# Shaping an antibody against Nocardia recombination endonuclease VII

The target is recombination endonuclease VII from Nocardia, possibly just one domain of the protein.

Target sequence: MHRYGITRDQYEQLYDQQGGICRICGHPPEGRPLVVDHCHLSDPVRVRALLCANCNAALGLLREDPAVMVRAAEYIGSQLAA

The site includes the target's N-terminal loop (M1 to T7), a helix face (R8, Y11, E12, Y15, D16), a loop from P29 to L34, and strand residues such as V36 and H38. The binder is an antibody Fv, numbered sequentially along each chain.

Starting design: VH: QVQLQESGPGLVKPSETLSLTCTVSGGSVGARFRTWGWIRQPPGKGLEWIGSIFNGEVTNYNPSLKSRVTISVDTSKNQFSLKMNSMTAADTAVYYCARDSDNDYFYFGDDYDLYFAYWGQGTLVTVSS VL: QSALTQPPSVSGAPGQRVAISCTGSSADFESFGYVHWYQQLPRTAPKLLIYGGDERPSGVPDRFSGSQSGTSASLVITGLQPEDEADYFCQSYDNTLDAAVFGTGTKVTVL

Predicted starting complex, target first:
Amino acid sequence: MHRYGITRDQYEQLYDQQGGICRICGHPPEGRPLVVDHCHLSDPVRVRALLCANCNAALGLLREDPAVMVRAAEYIGSQLAA
Amino acid sequence: QVQLQESGPGLVKPSETLSLTCTVSGGSVGARFRTWGWIRQPPGKGLEWIGSIFNGEVTNYNPSLKSRVTISVDTSKNQFSLKMNSMTAADTAVYYCARDSDNDYFYFGDDYDLYFAYWGQGTLVTVSS
Amino acid sequence: QSALTQPPSVSGAPGQRVAISCTGSSADFESFGYVHWYQQLPRTAPKLLIYGGDERPSGVPDRFSGSQSGTSASLVITGLQPEDEADYFCQSYDNTLDAAVFGTGTKVTVL
């Protein structure tokens, strides 16, 4: 079995650094534990943070593209502004 | 070694609420980043996962039972509990409490997994008028 | 509907090999991860027998082995013993439903 992850001690460290909340949305987890997010581009694979399932999935759906994420934020922001 | 023991009534009337308690020994129910679960087995039939609680805070329930199930932890008594509302004859089963494995790894998001290494002896709950 | 399908029963004589299949019945079989196996001796609680598709917990004899490919998994018992007569359940976690799902169960009979 060759699953990739972090140790329980590493998980605890991240959890405590983040105060038990998702690093992106700042909410505590619901339904599933905070998941381990990682950077696929590095070798060895780099752990970024603990995220809730929704934020983790959102990163994948936006293809982890910061430019797209910025444009998405600008789009939503233009809809809220008068 | 972690040991689990179910306790609660063996007989419940239809429409009433089942309350079961699992007493933990040889370990702490308050141990961080551990999952505690409830599984049931109707007589002569298969196993059905009811739900679990992770780290004493994150609950997850079988979608078919979710509307009537609550799992909670009492660290002062070293116990965790199952409440199941609106019991019917179909809920007659042996109820097991369980804990996840001693695996010291947390896998990347898409690889979430849950399986149970420690089990109680089980307690039969009969729903009968 | 998430379910793991197993044959209702298999049998063998002492010393023989038996295999138990566990297959996903969901149209979206990519939601199933690694398969775990439990042995349930008569009138006892389930006991973890195989985890992560092919790993044995300490104390489980090496005549028990697991394998997995796609949504299909197999438990193999070689050198079948009378004490292996039990019910066997596979189990996986369905990441679409966020639920642990058990197989239908297989009764192993030692002839």
């Amino acid at each position: 079995m060759h699953r990739y992850g972090i140790t329980r001690d590493q998980y605890e460290q991240l959890y405590d650094q983040q105060g038990g909340i998702c690093r992106i949305c700042g909410h505590p987890p619901e339904g599933r534990p905070l998941v381990v997010d990682h950077c696929h581009l590095s070798d060895p694979v780099r752990v970024r943070a603990l995220l809730c399932a929704n934020c983790n999935a959102a990163l994948g759906l936006l293809r982890e593209d910061p430019a797209v994420m910025v444009r998405a934020a600008e789009y939503i922001g233009s809809q809220l502004a008068a | 070694q972690v040991q689990l023991q179910e306790s609660g009534p063996g007989l419940v009337k239809p429409s009433e609420t089942l309350s079961l308690t699992c007493t933990v020994s040889g370990g702490s129910v308050g141990a961080r980043f551990r999952t505690w679960g409830w599984i049931r087995q109707p007589p002569g039939k298969g196993l059905e996962w009811i739900g679990s609680i992770f780290n004493g805070e994150v609950t997850n329930y079988n979608p078919s039972l979710k509307s009537r199930v609550t799992i909670s932890v009492d660290t002062s008594k070293n116990q965790f509990s199952l409440k199941m509302n609106s019991m019917t004859a179909a809920d007659t089963a042996v109820y097991y409490c369980a804990r996840d494995s001693d695996n010291d790894y947390f896998y990347f998001g898409d690889d979430y997994d849950l399986y149970f290494a420690y089990w109680g002896q089980g307690t039969l709950v009969t729903v009968s008028s | 509907q998430s379910a793991l399908t197993q044959p209702p029963s298999v049998s063998g004589a002492p010393g023989q090999r038996v295999a138990i299949s566990c297959t996903g019945s969901s149209a979206d079989f990519e939601s199933f991860g690694y398969v775990h196996w439990y042995q349930q001796l008569p009138r006892t609680a389930p006991k973890l027998l195989i985890y992560g598709g092919d790993e044995r917990p300490s104390g489980v004899p090496d005549r028990f082995s697991g394998s997995q490919s796609g949504t299909s998994a197999s438990l193999v018992i070689t050198g079948l013993q009378p004490e292996d007569e039990a019910d066997y359940f596979c189990q996986s976690y369905d990441n679409t439903l966020d639920a642990a799902v058990f197989g239908t169960g297989t009764k192993v009979t030692v002839l």

Every structure and binding effect here is computed, not measured. Each mutant is built on the best design so far, called the working design, and compared with it.

## 1. Heavy F54L and F106W

With F to L at heavy position 54 and F to W at heavy 106, the binder is predicted to fall far behind the starting design. Heavy L54, in CDR-H2, still touches target P33. Heavy W106, in CDR-H3, keeps the backbone hydrogen bond to target I6 and still lies against R8 and Y11. However, heavy N55 and E57 lose their hydrogen bonds to target Y15, suggesting that the changed side chains disturb their surroundings.

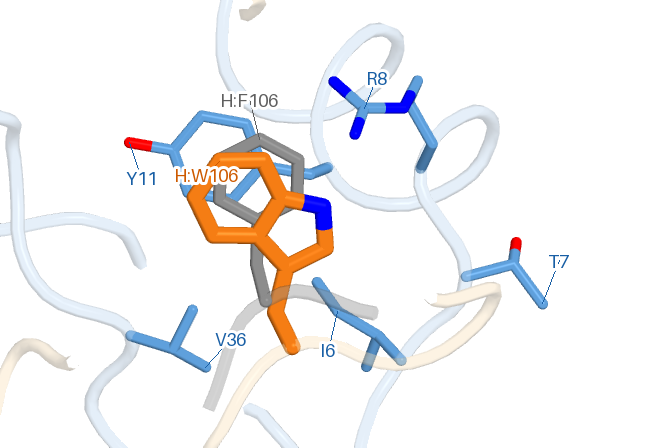
Heavy F106W near target I6, R8 and Y11, with the old side chain gray, the new one orange and target residues blue. Throughout, dashed lines are the polar contacts of just the one model drawn; only those that persist from model to model count as bonds in the text.

## 2. Heavy R32H and light Y34F

The variant with R to H at heavy 32 and Y to F at light 34 is dropped for weaker predicted binding. Heavy R32, in CDR-H1, forms salt bridges with target E12 and D16, whereas the shorter, mostly neutral histidine only hydrogen-bonds to E12. Light Y34 rests against target M1 and R3, but phenylalanine merely grazes R3. Either loss could matter.

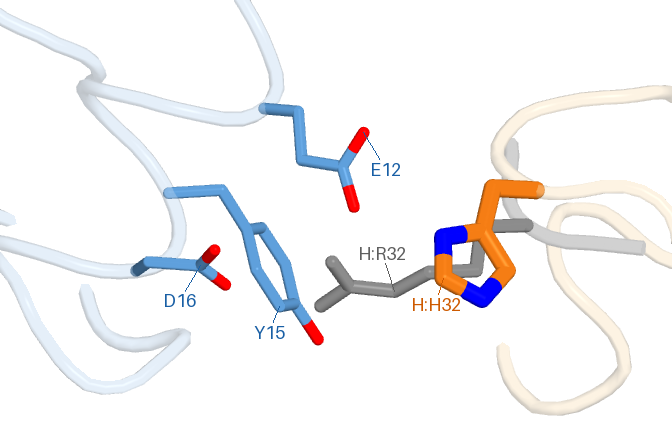
Heavy R32H beside target E12, Y15 and D16.

## 3. Heavy N60Q and F108Y

Changing N to Q at heavy 60 and F to Y at heavy 108 raises the estimated affinity. Where asparagine simply touches target G31, the longer glutamine hydrogen-bonds to its backbone. Heavy Y108 keeps the backbone bond to target Y4 and most of the old ring's neighbors, including V36 and H38, though not V47. The new hydrogen bond is a plausible contributor, but neither substitution is tested alone. This becomes the working design.

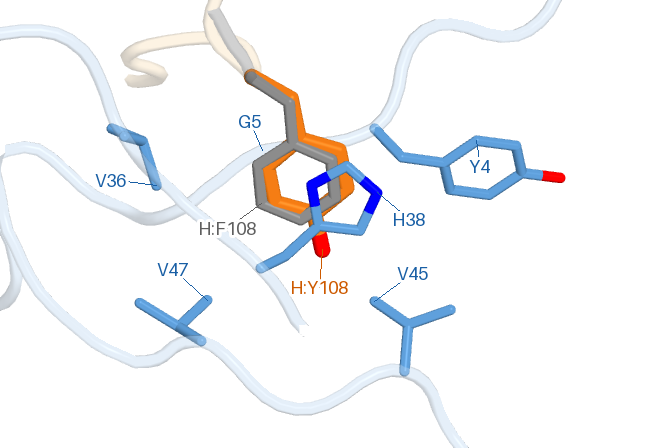
Heavy F108Y among target Y4, G5, V36, H38, V45 and V47.

## 4. Heavy V58I, T59P and D111G

Three heavy substitutions, V to I at 58, T to P at 59 and D to G at 111, are together predicted to weaken binding. Heavy I58 stays on the target's P29 to R32 stretch but loses P33. Position 59 skims target G31 either way, and G111 gives up a faint contact with R3. The hydrogen bonds from heavy E57 to target Y15 and heavy Q60 to target G31 disappear, perhaps because proline constrains CDR-H2.

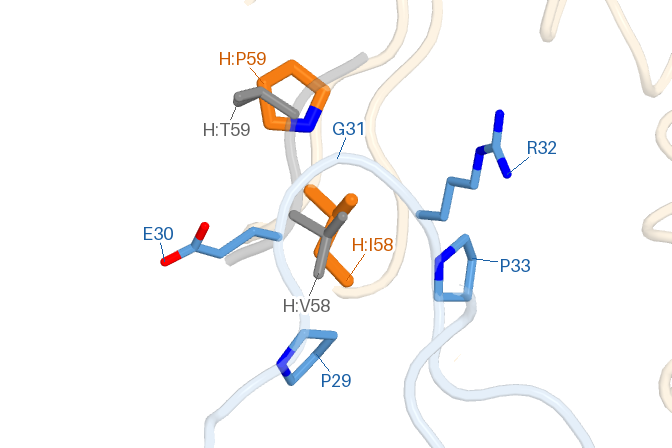
Heavy V58I and T59P along the target loop from P29 to P33.

## 5. Heavy R32K, F33L and D113G

A heavy chain carrying R to K at 32, F to L at 33 and D to G at 113 is expected to do far worse than the working design. No reliable pose emerges, so the new contacts are unknown. The original residues offer clues: heavy R32 pairs with target E12 and D16, heavy F33 covers Y11, E12 and Y15, and heavy D113 forms a salt bridge with R3. Disturbing them all at once may be too much.

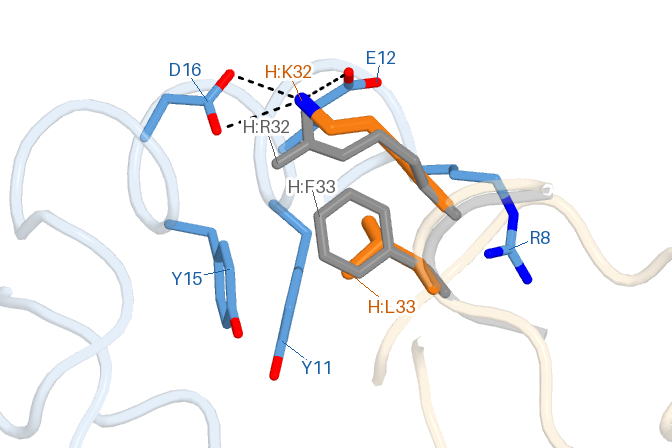
Heavy F33L and R32K with target R8, Y11, E12, Y15 and D16.

## 6. Heavy R34K and V58I

Pairing R to K at heavy 34 with V to I at heavy 58 gives weaker modelled binding, so the mutant is set aside. Lysine, like arginine, leaves a positive charge near target R8, and isoleucine touches the same loop residues as valine. The contacts do not explain the decline, although both mutants containing heavy I58 fare worse.

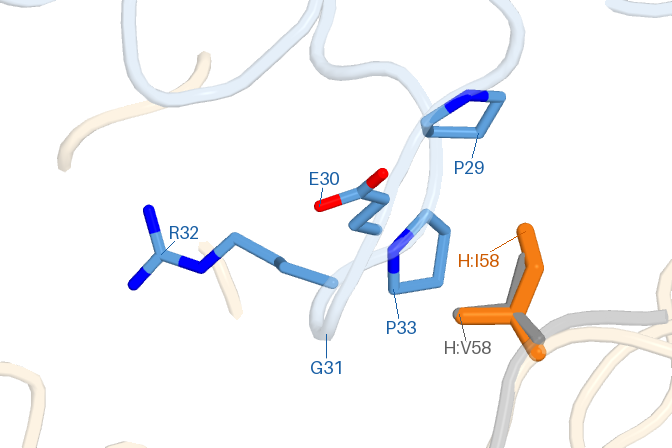
Heavy V58I against target P29, E30, G31, R32 and P33.

## 7. Heavy F33Y, T59N and Y105V

Estimated affinity falls sharply with F to Y at heavy 33, T to N at heavy 59 and Y to V at heavy 105. Heavy Y33 retains the helix contacts and adds a hydrogen bond to target D16, but heavy R32 loses its salt bridge to E12. Heavy V105 touches target G5 in place of I6 and T7, while heavy N59 remains peripheral. An extra hydrogen bond does not guarantee a better interface.

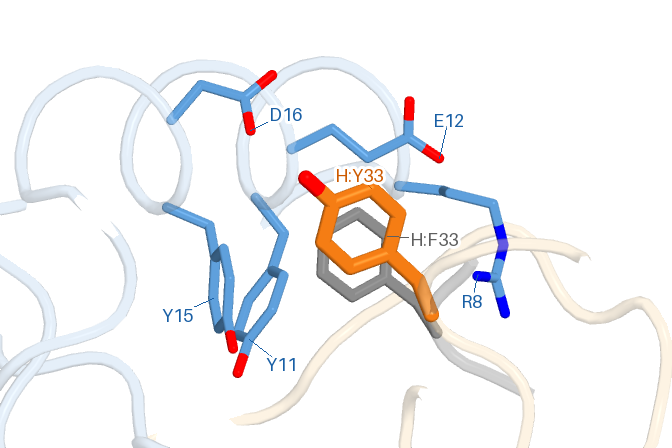
Heavy F33Y beside target Y11, E12, Y15 and D16.

## 8. Heavy Y108T and light G53R

Substituting Y to T at heavy 108 and G to R at light 53 leaves predicted binding about the same. Threonine keeps target V36 and H38 but loses Y4, G5 and V45. Light 53 makes no lasting contact in either form. Heavy Y107 gains a backbone hydrogen bond with target V36, which may offset the smaller side chain. The working design stays.

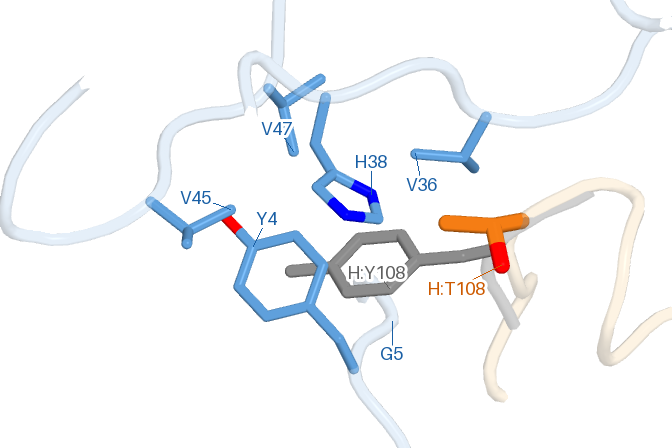
Heavy Y108T with target Y4, G5, V36, H38 and V45.

## 9. Heavy Y107W and Y108W, light Y34W

With Y to W at heavy 107, heavy 108 and light 34, the binder is expected to outbind the working design. Heavy 107 moves from target R3 and Y4 to Y11 and P33, and forms a backbone bond with V36. Heavy W108 trades target Y4 and V45 for M1, I6 and V47, and hydrogen-bonds to the H2 backbone. Light W34 gives up target M1 and H2 to lie against R3 and Y4.

Heavy D104 also gains a salt bridge with target R8. The broad tryptophan rings probably cover this largely nonpolar surface better, though their individual contributions are unresolved. All three are carried forward.

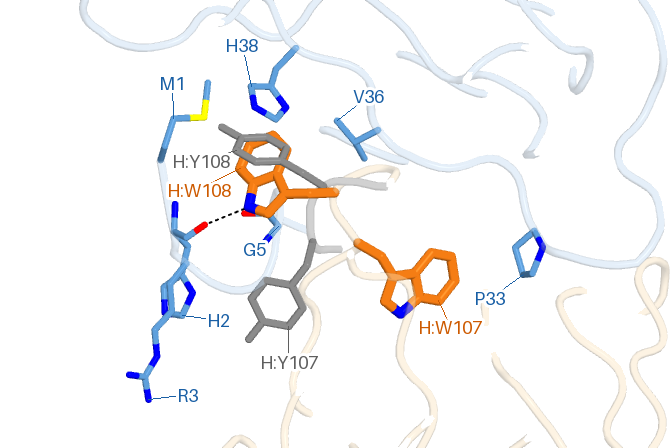
Heavy Y108W and Y107W among target M1, H2, R3, G5, P33, V36 and H38.

## 10. Heavy F33D and Q60Y

The mutant with F to D at heavy 33 and Q to Y at heavy 60 is discarded, with far weaker predicted binding. Heavy Y60 preserves the bond to target G31, but heavy D33 leaves the helix and touches only P33. The pose shifts, and heavy R32 loses its salt bridge with target D16. A small acid seems a poor replacement for a ring lying beside target tyrosines and the acidic E12.

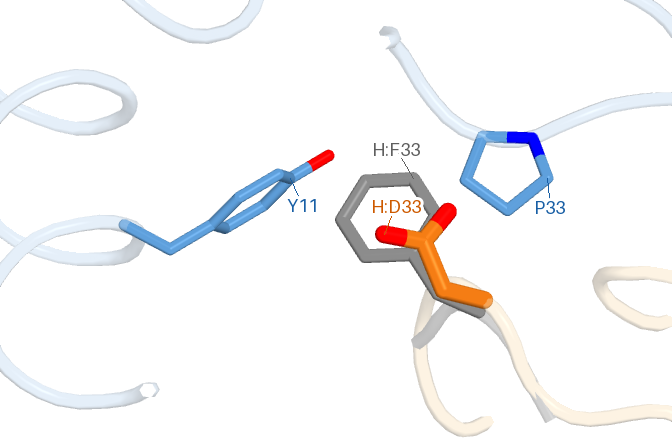
Heavy F33D near target Y11 and P33, with the old binder overlaid on the new pose.

## 11. Heavy F33M, light D54Q and N95D

Affinity is estimated to be lower with F to M at heavy 33, D to Q at light 54 and N to D at light 95. Methionine keeps the helix contacts, although heavy N55 loses its bond to target Y15. Neutral light Q54 gives up the salt bridge to target R3, while light D95 replaces hydrogen bonds to target R32 with a salt bridge. That new charge pair apparently cannot cover the losses.

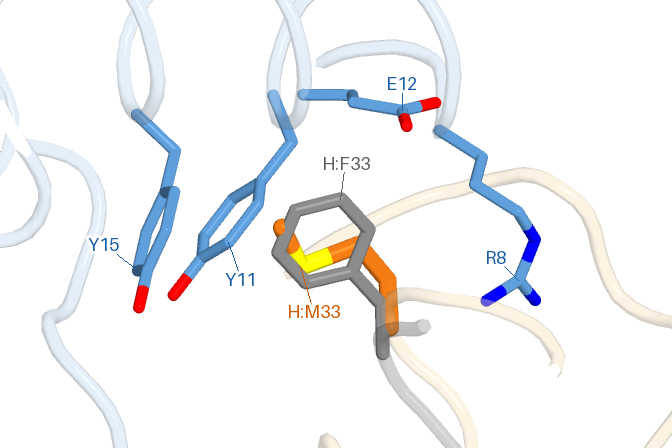
Heavy F33M against target R8, Y11, E12 and Y15.

## 12. Heavy F54L and Y112W

F to L at heavy 54, combined with Y to W at heavy 112, is computed to weaken binding greatly. Heavy Y112 spans target R32, P33 and V35, but the bulkier tryptophan retains only P33. Heavy L54 still touches target P33, yet heavy N55 loses its bond to Y15, as in the first mutant. The repeat casts suspicion on leucine without isolating it.

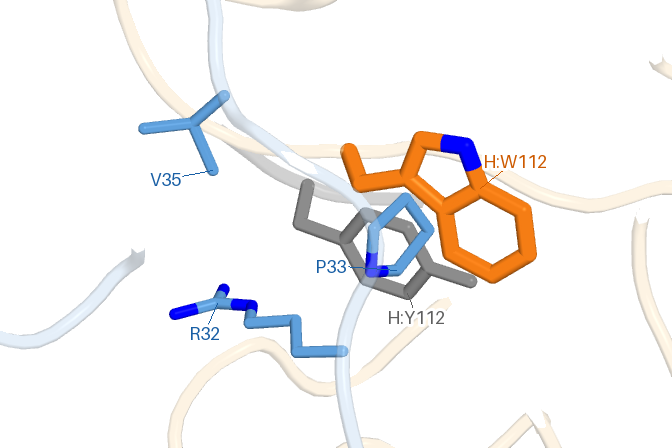
Heavy Y112W beside target R32, P33 and V35.

## 13. Heavy F106Y and light N95T

With F to Y at heavy 106 and N to T at light 95, the binder is predicted to underperform. Heavy Y106 keeps its contacts and adds hydrogen bonds to target R8 and the G5 backbone. Meanwhile, heavy D104 loses its salt bridge to target R8, and heavy W108 its bond to H2. Light T95 holds target R32 only through its own backbone. The added hydroxyl may disrupt an existing arrangement around target R8.

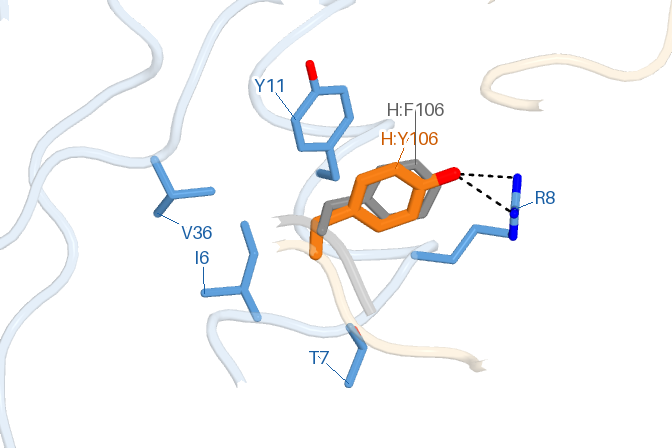
Heavy F106Y near target I6, T7, R8 and Y11.

## 14. Heavy F106A and light D54E

The variant with F to A at heavy 106 and D to E at light 54 binds far worse in the model and is dropped. Alanine loses the contacts with target I6, R8 and Y11. Light E54 keeps its charge but no longer pairs with target R3. The pose shifts, with heavy W108 moving onto target R8 and Y11, suggesting that heavy F106 helps hold CDR-H3 in place.

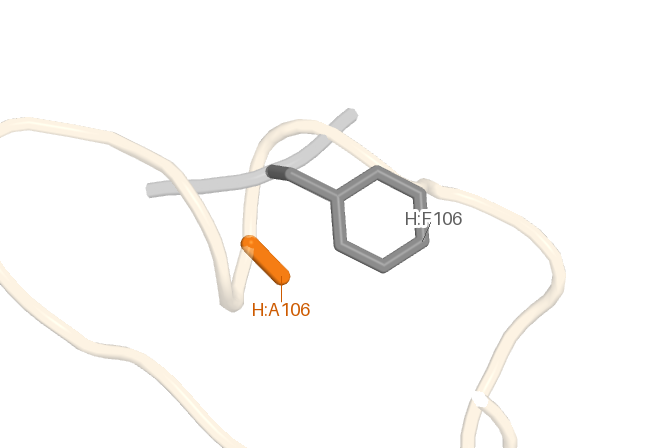
Heavy F106A, with the old binder overlaid on the new pose and no target residue close enough to draw.

## 15. Heavy F33W and light D54W

Introducing F to W at heavy 33 and D to W at light 54 lowers the estimated affinity. Heavy W33 still covers the helix but loses its backbone bond to target R8, and heavy N55 loses its bond to Y15. Light W54 touches target R3 without the salt bridge. Extra bulk seems a poor exchange for these polar interactions.

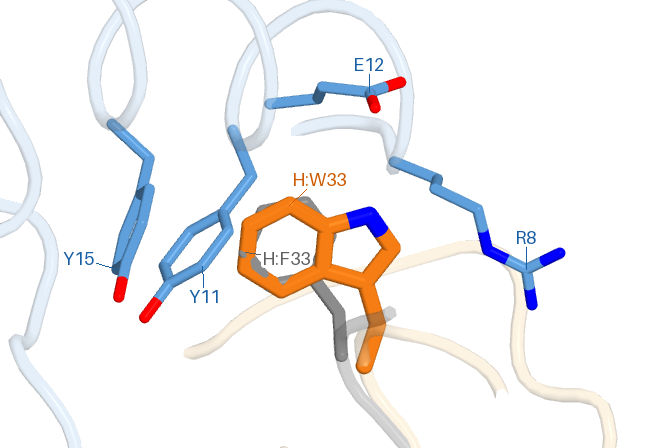
Heavy F33W against target R8, Y11, E12 and Y15.

## What this target wants

The best design is mutant 9, which has a confidently modelled interface and better predicted binding than the start. It carries heavy N60Q, Y107W and F108W, plus light Y34W.

Final design: VH: QVQLQESGPGLVKPSETLSLTCTVSGGSVGARFRTWGWIRQPPGKGLEWIGSIFNGEVTQYNPSLKSRVTISVDTSKNQFSLKMNSMTAADTAVYYCARDSDNDYFWWGDDYDLYFAYWGQGTLVTVSS VL: QSALTQPPSVSGAPGQRVAISCTGSSADFESFGWVHWYQQLPRTAPKLLIYGGDERPSGVPDRFSGSQSGTSASLVITGLQPEDEADYFCQSYDNTLDAAVFGTGTKVTVL

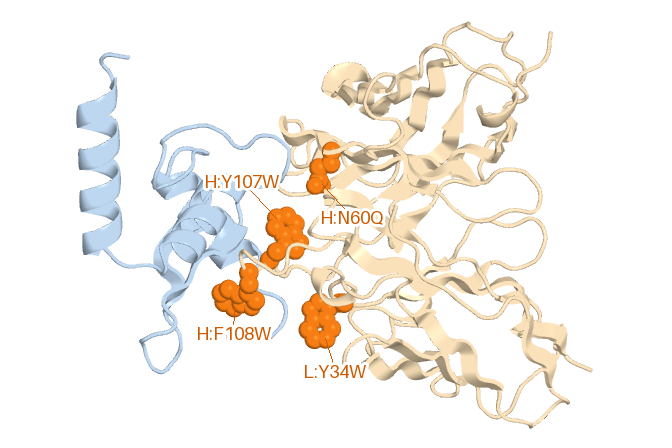
The final complex, with the target pale blue, the binder pale orange and side chains that differ from the start as orange spheres.

Because substitutions come in groups, these preferences are inferences. The predictions favor an aromatic CDR-H3 whose backbone bonds to target I6, R8 and V36. Tryptophans at heavy 107, heavy 108 and light 34 work well together, although 108 tolerates threonine in one combination. Against target Y11 and its neighbors, the predictions favor phenylalanine at heavy 33 and 106, since every mutant replacing either fares worse.

Around these rings, they favor matched polar partners: heavy R32 for target E12 and D16, heavy D104 for R8, light D54 for R3, heavy N55 and E57 for Y15, and heavy Q60 for the G31 backbone. Along the target's P29 to V35 stretch, they favor keeping heavy F54, V58 and Y112. They argue against shrinking heavy 33 or 106, adding bulk indiscriminately, or gaining a new hydrogen bond at the cost of an existing salt bridge.